Recognition of a DUF6566 domain by an antibody Fv

The target is a DUF6566 domain-containing protein from candidate-phylum bacteria, with the sequence: MVQRKIFPAYGGYNVAVASEQMKDGKWAAVATITHSTGTGQRIIDLPIPNQRFETEEEAERSVVKMAMEWIDRNAPSEESGDPAKVA

The starting binder is an antibody Fv: VH: QVQLVQSGAEVKKPGASVKLSCKASGFTFTESYMSWVRQAPGQGLEWMGEIDVGDGITNYAQKFQGRVTITADTSTSTAYMELSSLRSEDTAVYYCARRNDYYEVPYDSHEPPRGQSWGQGTLVTVSS VL: DIQMTQSPSSLSASVGDKVTITCHASQGIINQLAWYQQKPGKAPKPLIYAASLRESGVPSRFSGGGSGADYTLTISSLQPEDFATYYCQQYLQYPLTFGQGTKVEIK

A model of the two together, with the target as the first chain:
Amino acid sequence: MVQRKIFPAYGGYNVAVASEQMKDGKWAAVATITHSTGTGQRIIDLPIPNQRFETEEEAERSVVKMAMEWIDRNAPSEESGDPAKVA
Amino acid sequence: QVQLVQSGAEVKKPGASVKLSCKASGFTFTESYMSWVRQAPGQGLEWMGEIDVGDGITNYAQKFQGRVTITADTSTSTAYMELSSLRSEDTAVYYCARRNDYYEVPYDSHEPPRGQSWGQGTLVTVSS
Amino acid sequence: DIQMTQSPSSLSASVGDKVTITCHASQGIINQLAWYQQKPGKAPKPLIYAASLRESGVPSRFSGGGSGADYTLTISSLQPEDFATYYCQQYLQYPLTFGQGTKVEIK
């Protein structure tokens, strides 16, 4: 069983991370974004990272960064005060 | 209803190119990874590459780098794979496959759908 | 590239038998492993993802397990419709790679 670390993000998103040391001593990590809905969870599969790192922490930071960038692009827009748009 | 409908069989000579199509319906095309996998007669599955339809980024297996081009046309919801400089060992059935970049799991479910679908396959025969 | 090696290459079994297929990756893959079933003349059918999670509609007699570099697909009670070739696939890193396949014959 692979254990995952959970990193809370803003907007009700969470990032689940797992990592493993490769045969050459370098580290790989994977991340999944989850977003709780009213009836379940929305699961977002991130692009496959090919980078390897010297430490577990570097690998984990890399996939967390990629996940946060996805959330920044795709989270609901901030509170808009614009009640109407010019026609 | 999710469907991937591939173009028809092709017969090609060595040195030619082939461009195969995979028409998608029943899902949001721009939320997809579209992959191409081939299978030579009597052989196993070989991953060729994929495109993230949302941002246009491609990844190819090194064996095909320089010969394969995977594209997507969002106006027609169609993925394409072009393979150039064909050789007899390129004779195979070529599959397209789609996976969603997200899915939903109800809180009381233990069988989350991943949403992977495969086309019917296209035979490409390369002979002199 | 991550090489995937399946064992056995083929097997024969009777209806009701327990069948286990193994998949060895050339390095650890953090459970980023899928299993597919393919019948002659048909596209592959997804069975398992994330090493152990069944795809929707897949019978409970199919189960996946393992971790690190070593994974298994188990069919707890073989049925006549399970005659097929089975493939594992890693998706930890590009290029995605398949095992060479395991042909299961009912006999």

Binder residues carry the prefix H: (heavy chain) or L: (light chain), target residues carry none, and numbering is sequential along each chain. Nothing here is measured in a laboratory: the structures are predicted, and every effect is judged from those predictions.

The site consists mainly of strands and their adjoining loops. In the starting model, CDR-H3 runs along the target from T37 to D45, making backbone hydrogen bonds. CDR-L1 lies over V2, A18 to K23, A28 and V30, while CDR-L3 reaches M22, I48, N50 and R52. Each trial modifies the running best, initially the starting binder, and is compared with it.

Trial 1. Predicted affinity following H:V105I turns out about unchanged. The valine makes a backbone hydrogen bond with Q41, whereas the longer isoleucine rests against I43 instead. The hydrophobic contact may offset the lost bond. The substitution is not kept.

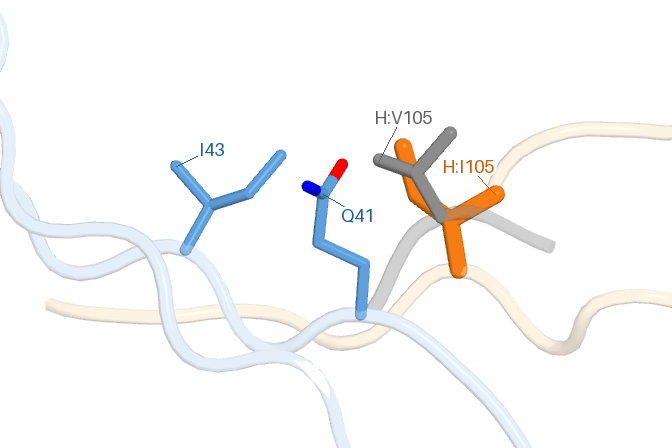
H:V105I beside Q41 and I43, with the old side chain in gray, the new one in orange and target residues in blue. The close-ups each come from a single predicted structure, whose polar contacts are dashed; the text counts only contacts that most of the models share.

Trial 2. The computed verdict on H:Y103S is that binding stays steady. The tyrosine lies against I43 and shares a backbone hydrogen bond with it; the serine bonds to the D45 backbone instead. Main-chain pairing needs no aromatic ring, which may explain the tolerance. The running best stands.

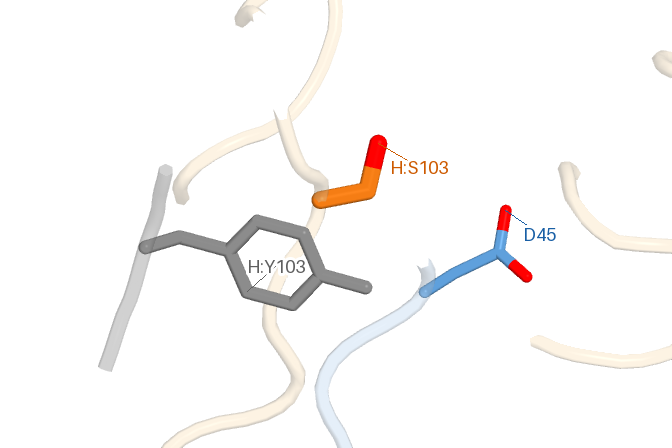
H:Y103S near D45, with the old binder laid onto the new pose.

Trial 3. With H:D52F/H:D101Q, the binder's predicted affinity rises. Position 52, in CDR-H2, has no lasting target contact before or after, and H:Q101 retains the aspartate's backbone bond with D45. Removing a negative charge beside D45 could ease repulsion, but the contacts do not explain the gain, and neither substitution is tested alone. This becomes the running best.

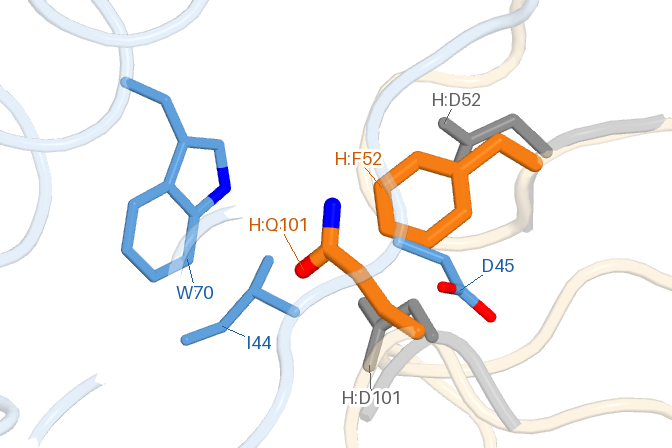
H:D52F/H:D101Q, with I44, D45 and W70.

Trial 4. The modelled effect of H:Y102W/H:Y107H on binding is neutral. The tryptophan covers R42 and I44 as the tyrosine does. The histidine preserves the contacts with T39 and G40 but loses a hydrogen bond to the T37 backbone, while L:S67 gains one to the M1 backbone. Both rings seem to be adequate stand-ins here, although opposing effects could cancel. Neither is kept.

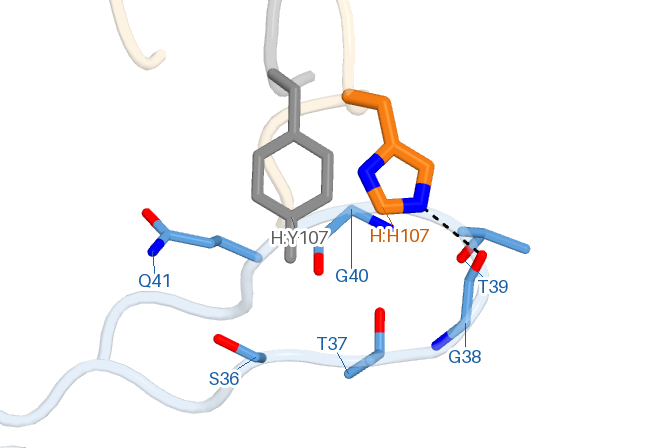
H:Y107H beside the target segment from S36 to Q41.

Trial 5. H:D55E/L:N31D is predicted to make the binder bind better. Position 55, in CDR-H2, makes no steady contact in either form, and position 31, in CDR-L1, stays against V2. L:Q27 and L:L92 gain contacts with K23 and M22, while L:S26 and L:Q93 lose contacts with K23 and R52. An aspartate could suit the target's positively charged amino terminus, but the cause of the gain remains uncertain. Both substitutions enter the running best.

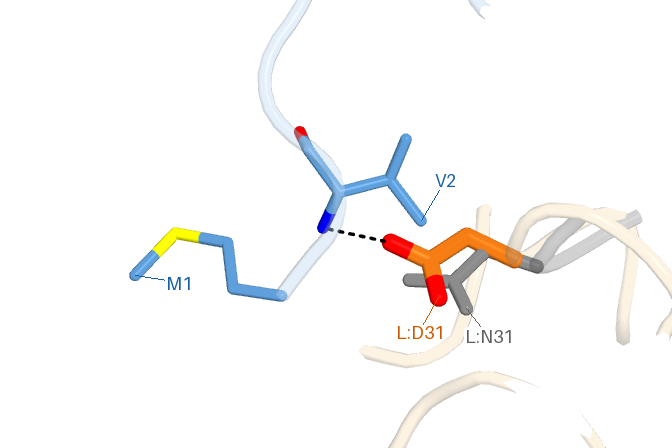
L:N31D next to M1 and V2.

Trial 6. Computed affinity after H:V105T/H:R114N comes out lower. The threonine keeps the backbone bond with Q41, but the asparagine loses the arginine's faint contact with D45, and the salt bridge from H:E104 to R42 disappears. Either a more polar side chain near I43 or the loss of positive charge near D45 could be responsible. The pair is dropped.

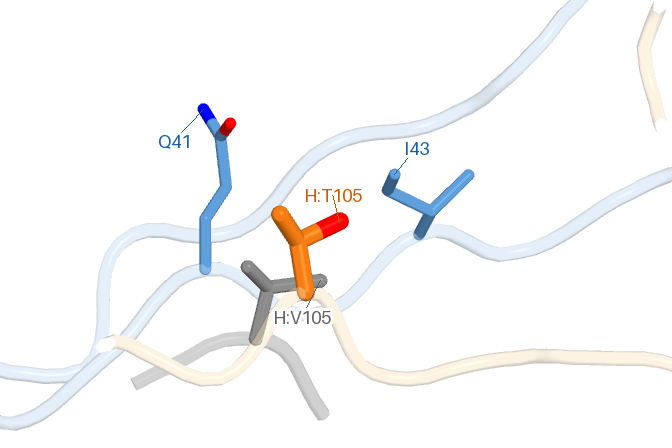
H:V105T with Q41 and I43.

Trial 7. For L:I29R/L:Q32L, the prediction is steady binding. Position 29 only grazes E20 in either form, and the leucine adds V2 to the glutamine's contact with V30. The pose shifts: H:E55 pairs with R73 and H:H110 meets I6 and A16, but H:Y103 loses its packing on I43 and H:Y107 its bonds to T37 and T39. Gains and losses appear to balance, and the running best stays.

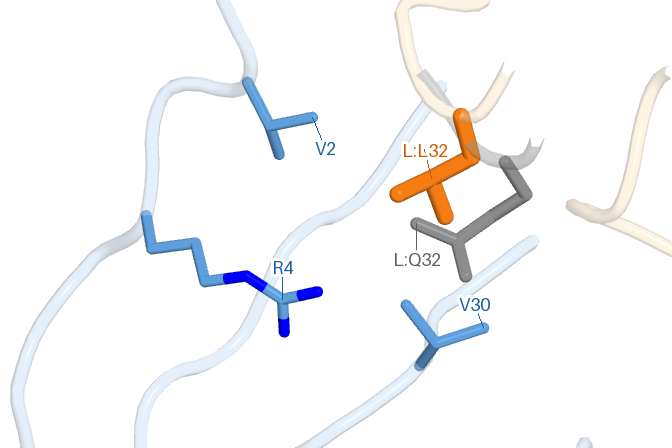
L:Q32L among V2, R4 and V30.

Trial 8. When the binder carries L:I29R/L:L96G, its predicted affinity falls sharply. In a shifted pose, the arginine meets V2 and A18 and bonds to R4 through its own backbone, while L:I30 loses V2 and A18. The glycine gives up the leucine's marginal contact with I48. Since L:I29R is tolerated in trial 7, a loosened CDR-L3 is a plausible cause, though L:L96G is not isolated. Both are discarded.

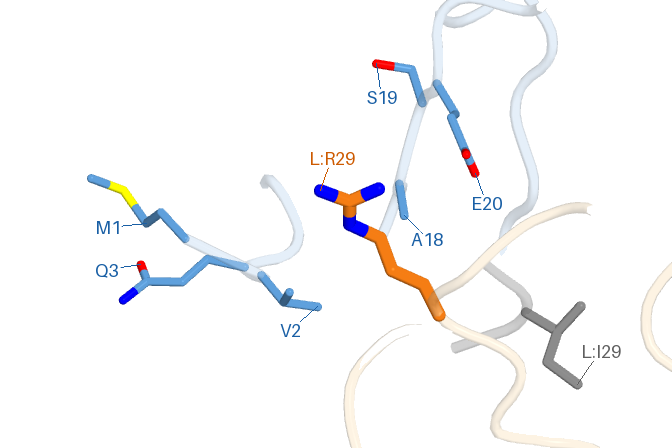
L:I29R near M1 to Q3 and A18 to E20, with the old binder laid onto the new pose.

Trial 9. The computed effect of H:V105H/L:I30N on binding is strongly detrimental. The histidine keeps the backbone bond with Q41, although the H:E104 salt bridge to R42 is lost. L:I30 fills a largely nonpolar patch formed by V2, A18 to E20 and A28 to V30, and its backbone bonds to E20. The asparagine packs against only V2 and A18 and bonds to the M1 and S19 backbones, probably a poor exchange for hydrophobic burial. The pair is not kept.

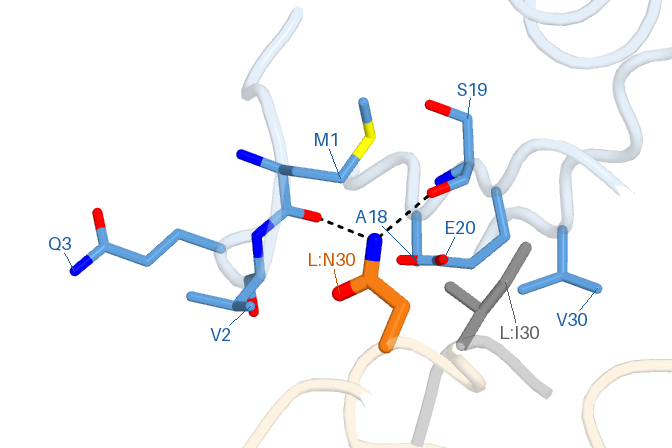
H:V105H/L:I30N is represented by L:I30N alone, with M1 to Q3, A18 to E20 and V30.

Trial 10. L:I30T is predicted to make the binder bind far worse. The threonine still touches V2, A18 and E20 but leaves S19 and A28 to V30, and its backbone bond moves from E20 to R4. This single substitution suggests that the patch needs the isoleucine's nonpolar bulk, and that L:I30N could account for the previous loss. The isoleucine stays.

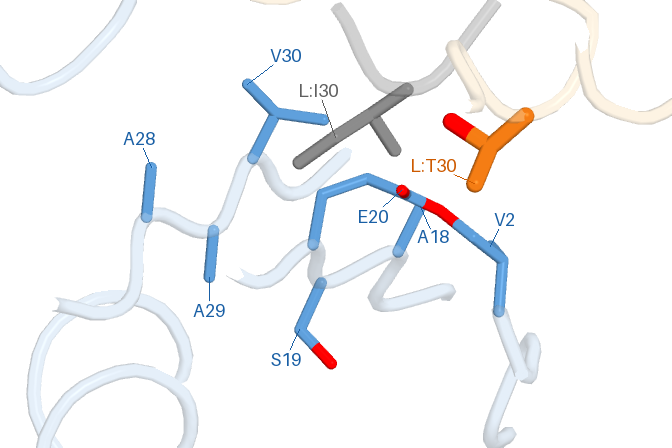
L:I30T against V2, A18 to E20 and A28 to V30.

Trial 11. Modelled affinity following L:Y91L turns out much lower. Both side chains merely brush I48, so direct contact does not explain the loss. Elsewhere, L:L96 gains packing on I48, but H:E104 loses packing on R42, H:Y107 its bond to T37 and L:Q27 its contact with K23. The tyrosine may support the binding loops from within the Fv, and it is retained.

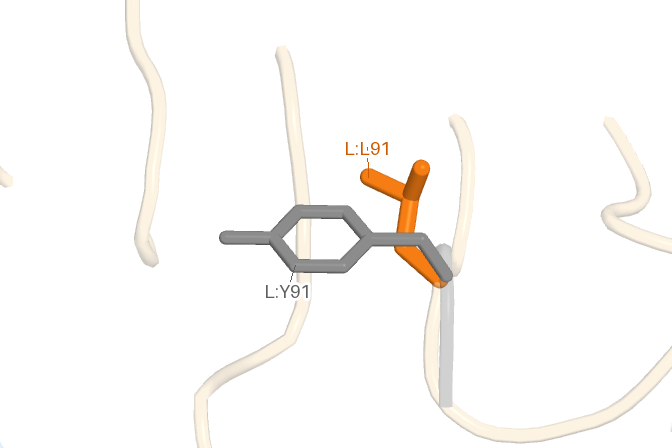
L:Y91L, with no target residue close enough to be drawn.

Trial 12. The computed verdict on H:E104D/L:Q32R is greatly worsened binding. The shorter aspartate keeps the salt bridge with R42 but no longer packs against it. The arginine keeps V30 and adds a hydrogen bond to T32, yet places its positive charge close to R4. Repulsion would fit the tolerance of uncharged leucine in trial 7, although H:E104D may also contribute. Neither is adopted.

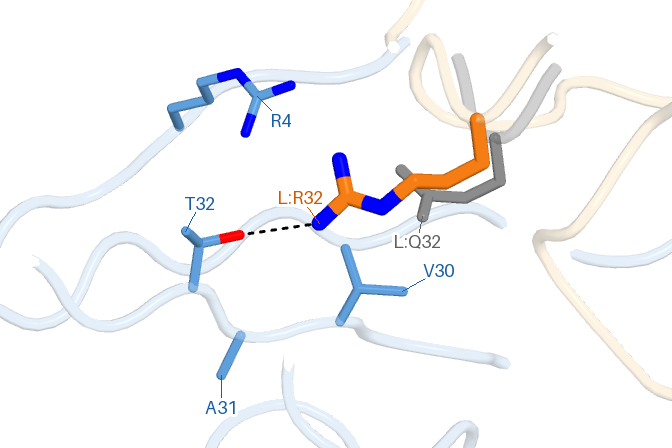
L:Q32R with R4, V30, A31 and T32.

Trial 13. With H:Y102W/H:Y107E, predicted affinity falls. The tryptophan again covers R42 and I44. The glutamate keeps the T39 backbone bond and touches G40, but loses the tyrosine's packing on G38 and T39 and its bonds to T37 and G40. Comparison with trial 4 suggests that this glycine-rich turn prefers a flat ring, though the background differs. The running best is unchanged.

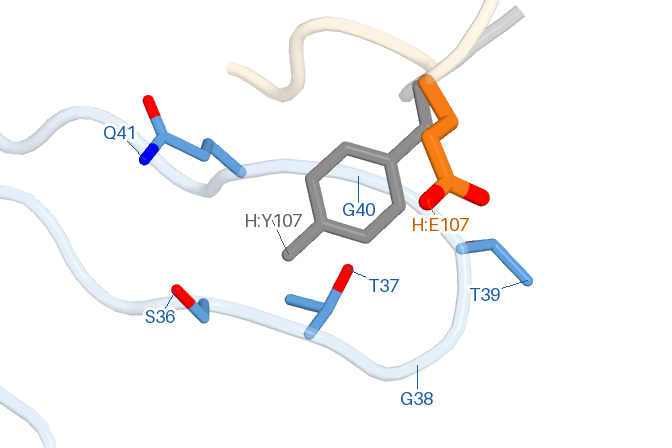
H:Y107E beside the target segment from S36 to Q41.

Trial 14. The modelled effect of L:I30T/L:Y91H on binding is severely detrimental. The threonine now touches only E20, while the histidine, like the tyrosine, hardly reaches I48. New contacts with P47, N50 and K23 do not appear to compensate. Because L:I30T alone causes a large loss, little can be inferred about the histidine. Both are set aside.

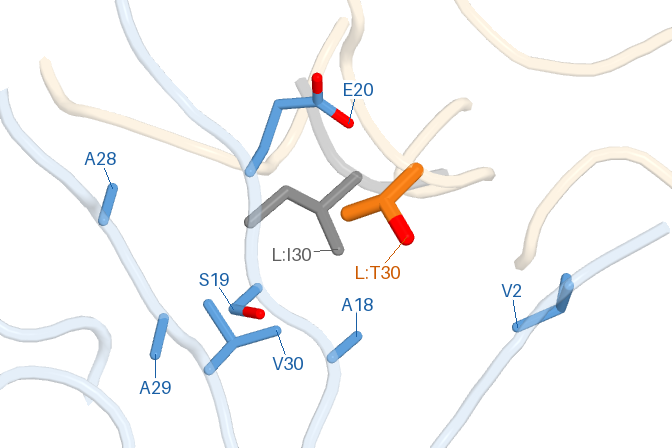
L:I30T with V2, A18 to E20 and A28 to V30.

Trial 15. H:Q101P is expected to make the binder bind worse. The proline keeps the backbone bond with D45 and even packs against it. However, H:Y102 loses R42, and H:E104 exchanges its R42 salt bridge for a hydrogen bond to T37. Proline's constrained backbone may misalign the residues that follow. The glutamine stays.

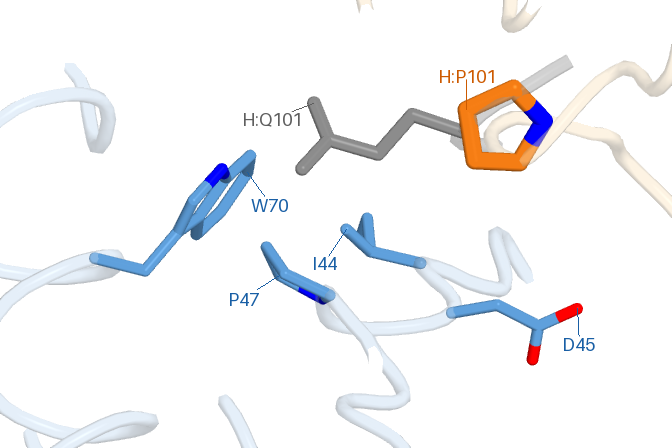
H:Q101P with I44, D45, P47 and W70.

Trial 16. Predicted affinity following H:Y33F turns out higher. This CDR-H1 tyrosine touches only P47, whereas the phenylalanine spans D45, L46 and P47. Without the hydroxyl, the ring can probably settle closer at no cost of burying a polar group. H:F52 also meets P47, H:V105 packs on Q41 and H:E55 pairs with R73, although some contacts with I43, T39 and K23 lapse. This becomes the running best.

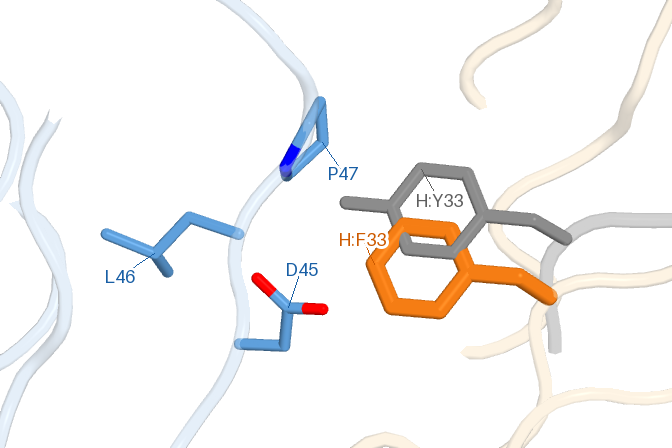
H:Y33F alongside D45, L46 and P47.

Trial 17. The computed verdict on H:Y102W alone is worsened binding. The tyrosine now reaches W70 as well as R42 and I44, and the tryptophan misses W70. H:Q101 takes up that contact, but H:R99 loses its salt bridge with D45 and H:V105 its packing on Q41 and I43. The larger ring seems to fit this arrangement less well than that of trial 4, where the tyrosine has no W70 contact to lose. It is not kept.

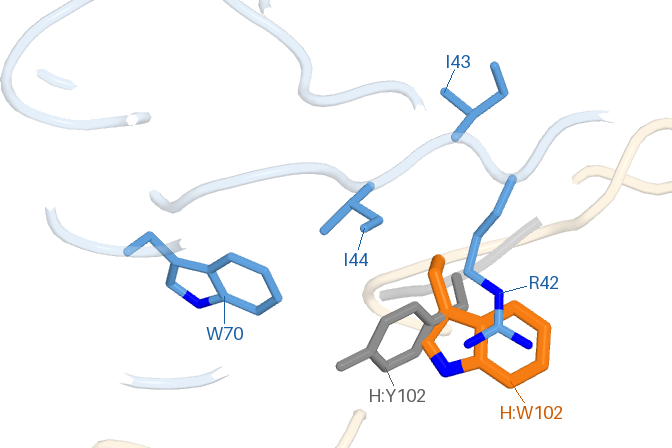
H:Y102W with R42, I43, I44 and W70.

Trial 18. With H:P106D, the binder's modelled affinity falls. The proline only skims Q41, and the aspartate makes no steady contact. H:Q101 and H:Y103 gain some packing, but H:H110 loses I6, A16 and its backbone bond to T32. The proline may hold CDR-H3 in a shape that presents H:H110, and it is retained.

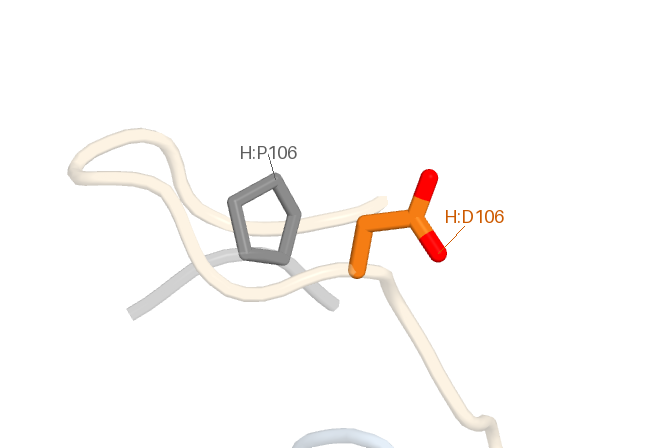
H:P106D, with the old binder laid onto the new pose and no target residue close enough to be drawn.

The best design overall comes from trial 16 and carries H:Y33F/H:D52F/H:D55E/H:D101Q/L:N31D. Its interface is modelled with confidence, and it is predicted to bind far better than the starting binder.

Its sequence is: VH: QVQLVQSGAEVKKPGASVKLSCKASGFTFTESFMSWVRQAPGQGLEWMGEIFVGEGITNYAQKFQGRVTITADTSTSTAYMELSSLRSEDTAVYYCARRNQYYEVPYDSHEPPRGQSWGQGTLVTVSS VL: DIQMTQSPSSLSASVGDKVTITCHASQGIIDQLAWYQQKPGKAPKPLIYAASLRESGVPSRFSGGGSGADYTLTISSLQPEDFATYYCQQYLQYPLTFGQGTKVEIK

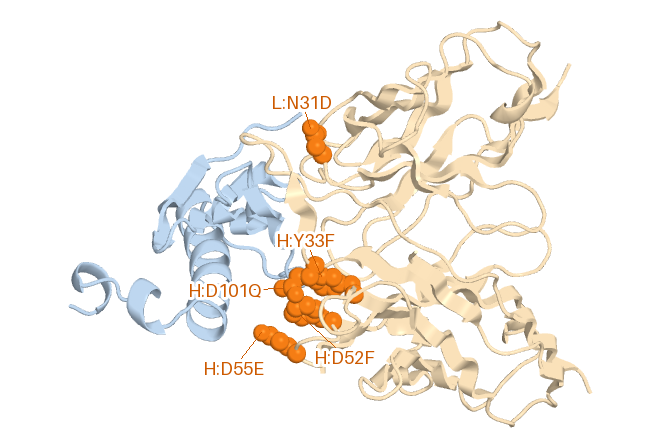
The whole final complex, with the target in pale blue, the binder in pale orange and the side chains that differ from the start as orange spheres.

The predictions favor a binder that pairs its CDR-H3 backbone with Q41, I43 and D45 and fills the patch around A18, A28 and V30 with the hydrophobic L:I30. They favor phenylalanine at H:33 over D45 to P47, tyrosine at H:102 against R42, I44 and W70, and probably a ring at H:107 by G40. In the final model, the acidic H:E55, H:E104 and H:E111 meet R73, R42 and R4, H:R99 meets D45, and L:D31 bonds to the M1 and V2 backbone, though none of these interactions is tested in isolation. H:103 tolerates serine, and H:105 isoleucine. L:Y91, H:P106 and possibly L:L96 are worth preserving despite their scant contact, presumably as structural supports. The predictions disfavor smaller polar residues at L:30, proline at H:101, tryptophan at H:102 in the final design and, less certainly, positive charge at L:32 near R4.